# Fitting a nanobody to a HicB family protein

The starting design is a 114-residue nanobody that sits against the strands and neighbouring loops of its target, a HicB family protein from a Verrucomicrobiaceae bacterium.

Target sequence: MVMKTYILIIEGDAVSGYSAYFPDVLGCVTAGDSLDEIRRLAAEALALHLEGDTAPPARSLAEILADPEVASDLDGSELYVPVAYDAEQFAAA

Starting nanobody: QVQLVESGGGLVQVGGSLRLSCVVSGSFYSSGFMGWYRQAPGKRREMVADITNRGKTFYAGSVKGRFTISRDNAKKTSYLQMNNVKPEDTGVYYCRLTPSTAYWGQGTQVTVSS

Residues are numbered sequentially along each chain, not by an antibody scheme. In the binder's first binding loop, CDR1, Phe33 rests on target Ser19, Ala20, Tyr21 and Val29. In CDR2, Thr52, Arg54 and Lys56 gather around target Glu11, while Phe58 leans on target Tyr21. The framework adds salt bridges and a contact with target Leu26.

All structures here, and all verdicts on binding, are computed rather than measured. Each trial makes swaps in the parent, the best design so far.

## CDR1 and CDR2 on the target's strands

Would the nanobody bind better or worse after S31A and F33W? Better, by prediction, and this becomes the parent. Binder Trp33 keeps the phenylalanine's contacts and reaches target Thr30, hydrogen-bonding to its backbone. Tryptophan offers a broader ring and an NH donor, which plausibly suit this strand. Binder Ala31 retains a backbone bond to target Ser19 and adds packing on Gly17, and binder Tyr29 also joins the interface, so neither swap can claim sole credit.

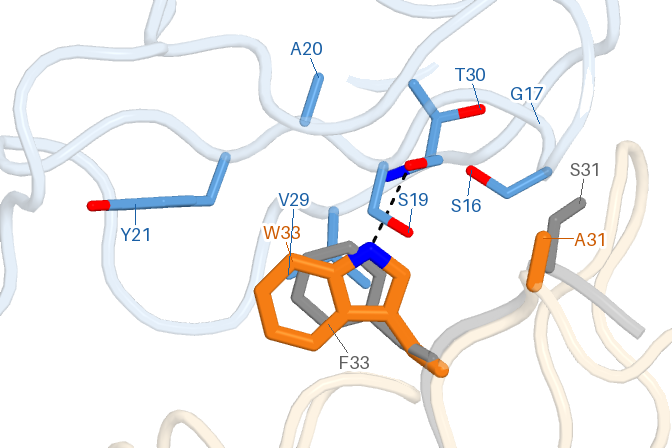
F33W and S31A near target Gly17, Ser19, Val29 and Thr30, with old side chains gray, new ones orange and target residues blue. Dashes in these pictures mark polar contacts in a single prediction; the text goes by what most predictions agree on, which may be fewer bonds.

Which direction does binding move with W33L, D50W and R54H? Sharply downward in the model, so the parent stays. The variant has no reliable placement on the target. Leucine gives up the ring just gained, tryptophan adds bulk where binder Asp50 only grazes target Gly27 and Val29, and histidine removes most of the positive charge of binder Arg54 beside target Glu11. Any of these could matter.

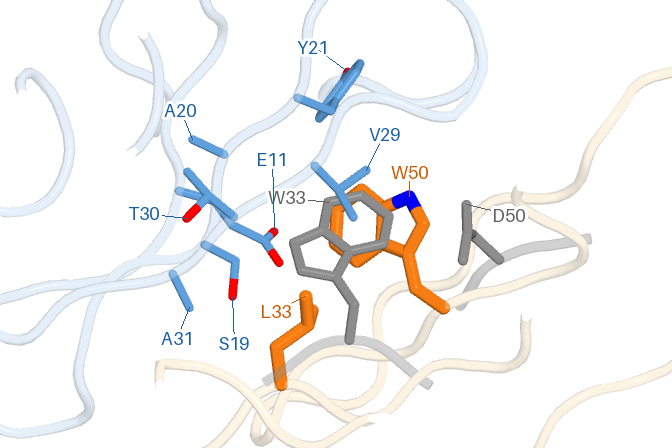
W33L and D50W near target Ser19, Tyr21, Val29 and Thr30.

Are D50T, R54E and F58D likely to hurt the interaction? Yes, it is predicted to suffer badly, and the swaps are dropped. No trustworthy pose emerges, but the parent suggests two problems: a negative charge would face target Glu11, and another would replace the ring lying on target Tyr21.

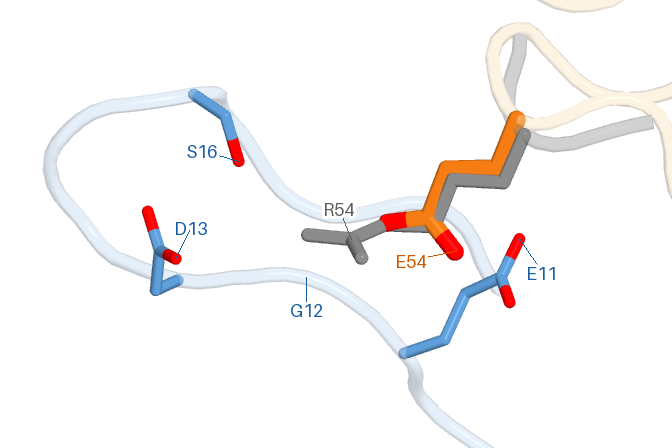
R54E, laid onto the parent's pose, near target Glu11, Gly12, Asp13 and Ser16.

How is binding affected by D50W and F58L? Very negatively, as computed, and the parent stands. Without a dependable pose, crowding near target Gly27 and Val29 cannot be separated from altered packing on target Tyr21. Still, both variants carrying D50W fare badly, which makes that swap a suspect.

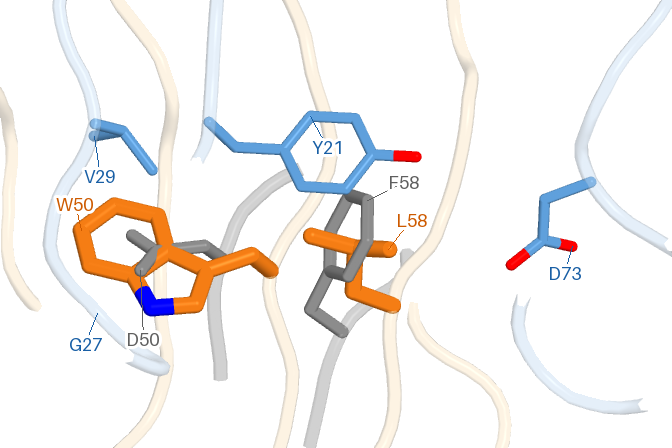
D50W and F58L near target Tyr21, Gly27, Val29 and Asp73.

Would binding be stronger or weaker after W33Y, K56R and F58V? Far weaker, the prediction says, so none is kept. The swaps disturb the binder's Trp33 patch, its Phe58 packing and the salt bridges from Lys56 to target Glu11 and Glu78 all at once. What replaces those contacts is too uncertain to read.

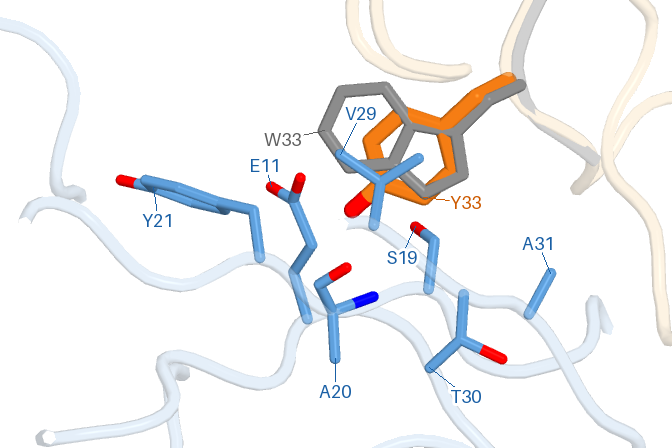
W33Y near target Ser19, Ala20, Tyr21, Val29 and Thr30.

## CDR3 and the patch around target Tyr21 and Val29

Which way does binding go with T52R, F58L and T98M? Steeply down, by computation, leaving the parent in place. In the parent, Thr52 hydrogen-bonds to target Glu11 and Thr98 lies against target Val29. Long side chains may not fit those spaces, though the variant gives no credible pose to check.

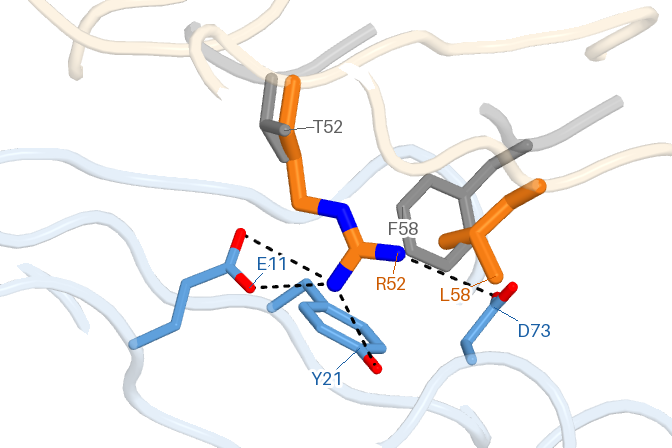
T52R and F58L near target Glu11, Tyr21 and Asp73.

Should we expect T57G and T98V to harm binding? No, it is predicted to stay about the same, and the parent is retained. Valine is close to threonine in shape and keeps the contact with target Val29, while glycine loses only a faint touch on target Asp73.

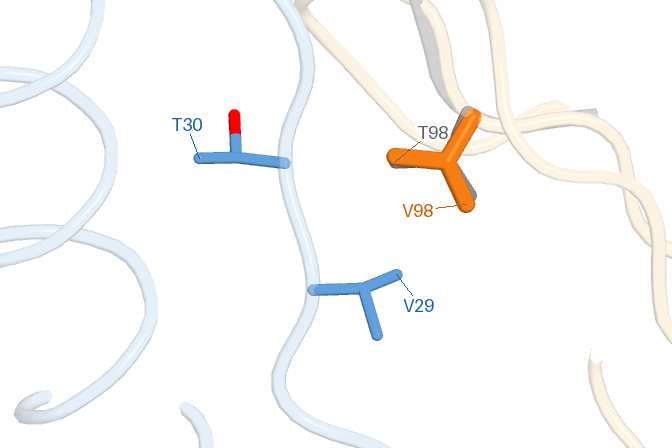
T98V beside target Val29 and Thr30.

How does binding respond to G32N and F58L? Positively, in the model, and both carry forward. Binder Leu58 rests on target Tyr21 as phenylalanine did, and binder position 32 still only brushes target Ala31. Elsewhere, binder Lys56 settles against target Tyr21 and binder Arg54 bonds to the backbone of target Gly17, while binder Tyr29 loses contacts. The gain may come from this rearrangement. It also suggests that the earlier losses involving F58L owe more to its companions.

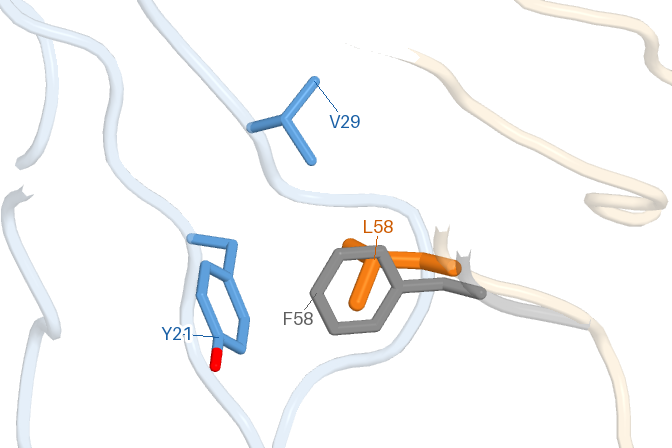
F58L beside target Tyr21 and Val29.

Would the nanobody hold on better or worse with T98Y and S100L? Much worse, as modelled, and both are discarded. The parent's small Thr98 and Ser100 already reach target Val29 and Leu41, respectively. Larger residues might push the surfaces apart, but no convincing complex is available to show it.

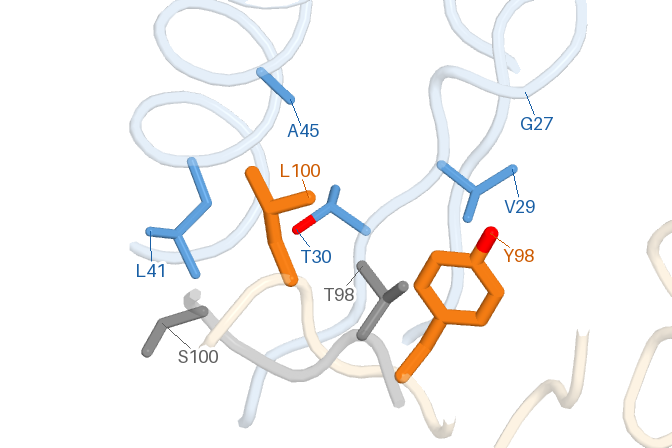
T98Y and S100L near target Val29, Thr30, Leu41 and Ala45.

Where does binding head with W33S and S100W? Far downward in the prediction, so the parent remains. The pose is unresolved, but serine could hardly cover the surface that binder Trp33 does, and S100W again puts bulk next to target Leu41.

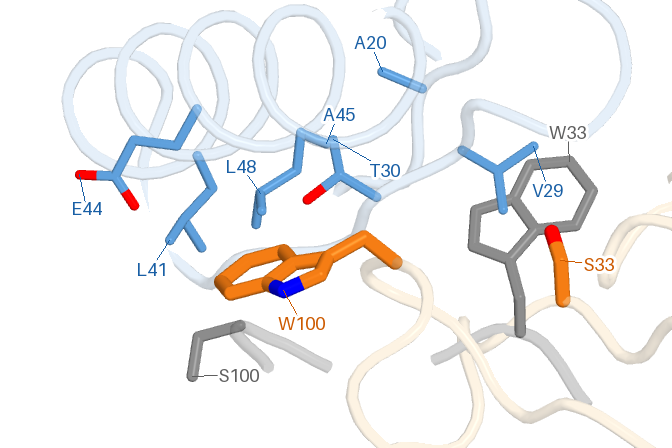
W33S and S100W near target Ala20, Val29, Thr30 and Leu41.

## Around the target's Ser16 loop

Is the interaction likely to suffer from N53D and L58V? Yes, it is expected to weaken, and neither is kept. Binder position 53 loses a light touch on target Ser16, while binder Val58 still meets target Tyr21. These contacts explain little. Valine's shorter reach, or an added negative charge near an acidic surface, may be responsible.

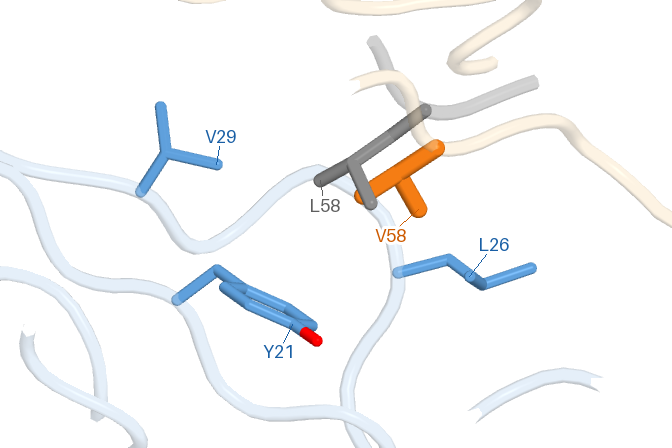
L58V near target Tyr21, Leu26 and Val29.

What do T52S, N53H and T98V do to binding? They improve it, by prediction, giving a new parent. Where asparagine only skimmed the surface, binder His53 hydrogen-bonds to the backbone of target Ser16. The binder's Ser52 and Val98 make only light contact, its Ala31 shifts from target Gly17 to target Ala31 and Gly32, and its Arg54 loses a salt bridge to target Glu11 and the bond to Gly17. Histidine's new bond is a plausible contributor, but no variant isolates it.

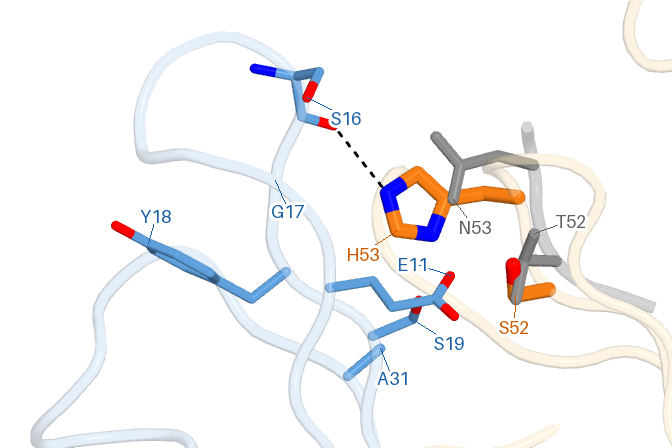
N53H and T52S near target Glu11, Ser16, Gly17 and Ser19.

Would binding be better or worse after W33I, H53V and Y59L? Far worse, as computed, so the parent holds. Binder Ile33 loses target Tyr21 and the backbone bond to Thr30, binder Val53 loses the bond to target Ser16, and binder Leu59 has no lasting contact. New salt bridges from binder Arg54 to target Glu11 and Asp13 apparently cannot compensate.

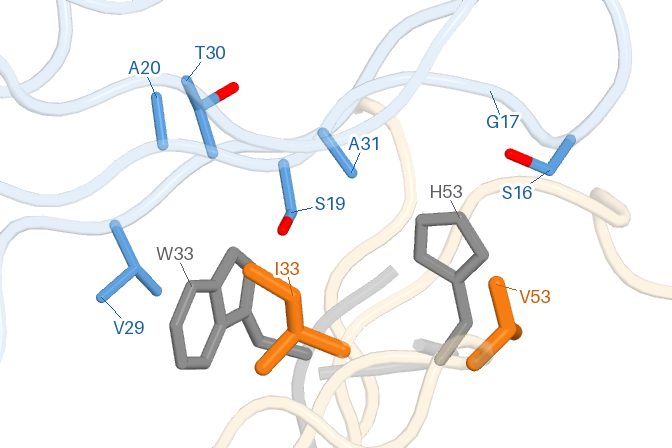
W33I and H53V near target Ser16, Ser19, Val29 and Thr30.

In which direction do W33Y and H53Y move binding? A long way down in the model, and both are set aside. Binder Tyr33 still covers target Ser19 and Val29 but misses Tyr21 and Thr30, while binder Tyr53 makes no bond to target Ser16. The same backbone bonds vanish as in the previous trial, suggesting that aromatic rings alone are not enough.

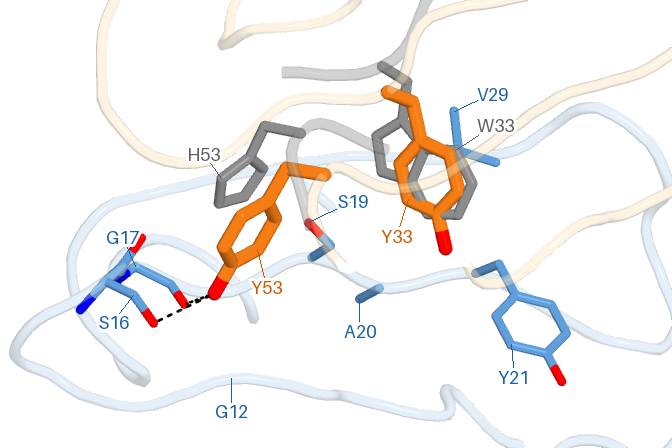
W33Y and H53Y near target Ser16, Ser19, Tyr21 and Val29.

## The flanks of the central patch

Are S52V, R54I and R96Y likely to cost any affinity? Yes, a great deal by prediction, and the parent is unchanged. Binder Val52 gains packing on target Ser19, but binder Ile54 gives up target Gly12 and Ser16 and scarcely reaches Glu11. Binder Tyr96 loses arginine's bond to the backbone of target Gly27. Removing these long hydrogen-bond donors probably outweighs the added packing.

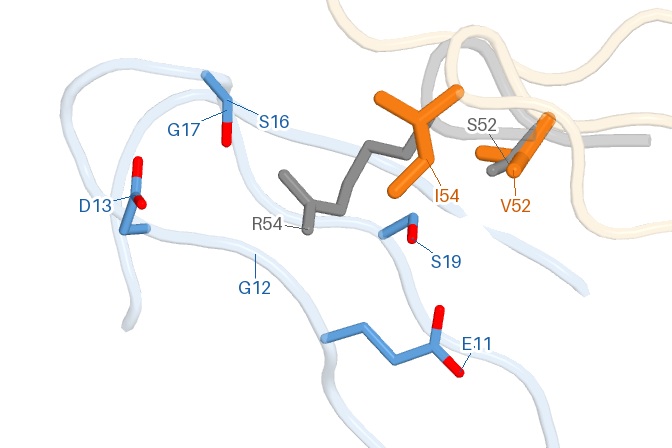
R54I and S52V near target Glu11, Gly12, Ser16 and Ser19.

How is binding affected by A31P and L58F? Negatively, as modelled, so neither carries forward. Proline keeps alanine's contacts and adds target Gly17, and phenylalanine still lies on target Tyr21. Binder Lys56 loses its packing on target Glu11, but the contacts offer no clear explanation.

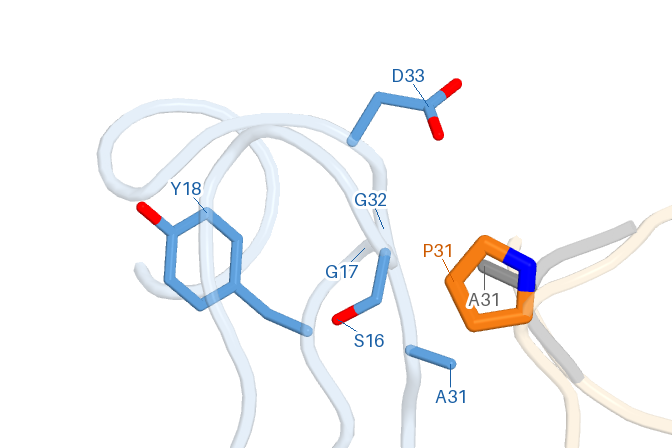
Binder swap A31P near target Gly17, Ala31 and Gly32.

Would the nanobody bind more or less tightly with S52H and K56R? Far less tightly, the prediction says, and the parent stays. Yet binder His52 gains a hydrogen bond to target Ser19, and binder Arg56 trades lysine's salt bridge with target Asp73 for bridges to Glu11 and Glu78. Meanwhile, binder Ala31 leaves target Ala31 and Gly32, and binder Arg54 leaves target Gly12. The larger side chains may win local contacts at the expense of the overall fit.

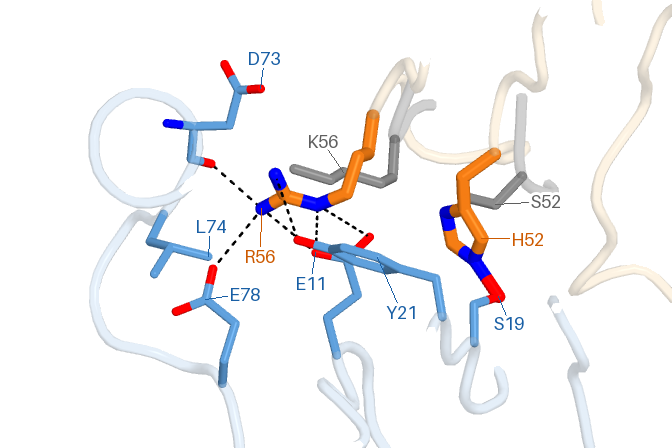
K56R and S52H near target Glu11, Ser19, Tyr21, Asp73 and Glu78.

## The whole interface

The best design carries S31A, G32N, F33W, T52S, N53H, F58L and T98V. It is predicted to bind far better than the starting nanobody, with a confidently modelled interface.

Its sequence: QVQLVESGGGLVQVGGSLRLSCVVSGSFYSANWMGWYRQAPGKRREMVADISHRGKTLYAGSVKGRFTISRDNAKKTSYLQMNNVKPEDTGVYYCRLVPSTAYWGQGTQVTVSS

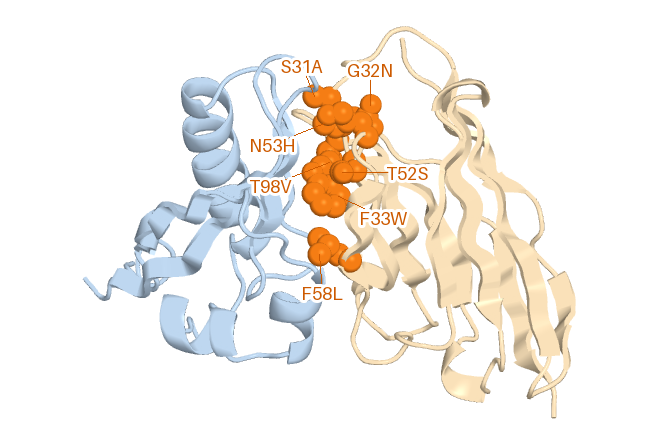
The final complex, with the target pale blue, the binder pale orange and side chains that differ from the start as orange spheres.

The predictions favor a binder that covers the target's strands and hydrogen-bonds to their exposed backbone. Binder Trp33 does both, spanning target Ser19, Tyr21, Val29 and Thr30. Every variant that replaces it fares far worse, though always alongside other swaps. Around it, binder His53 bonds to the backbone of target Ser16, and binder Tyr37 and Arg96 to that of target Gly27.

They also favor positive side chains facing the target's acids: binder Arg54 and Lys56 near target Glu11 and Asp73, and binder Lys64 opposite target Glu69. Modest nonpolar residues complete the fit, with binder Ala31 on target Ala31 and Gly32, binder Met47 on target Leu26, and binder Leu58 on target Tyr21.

On the evidence of these combined swaps, the predictions argue against bulky residues at binder positions 50, 52, 98 and 100, against acidic ones at 53, 54 and 58, and against gaining a local contact at the cost of the fit around it.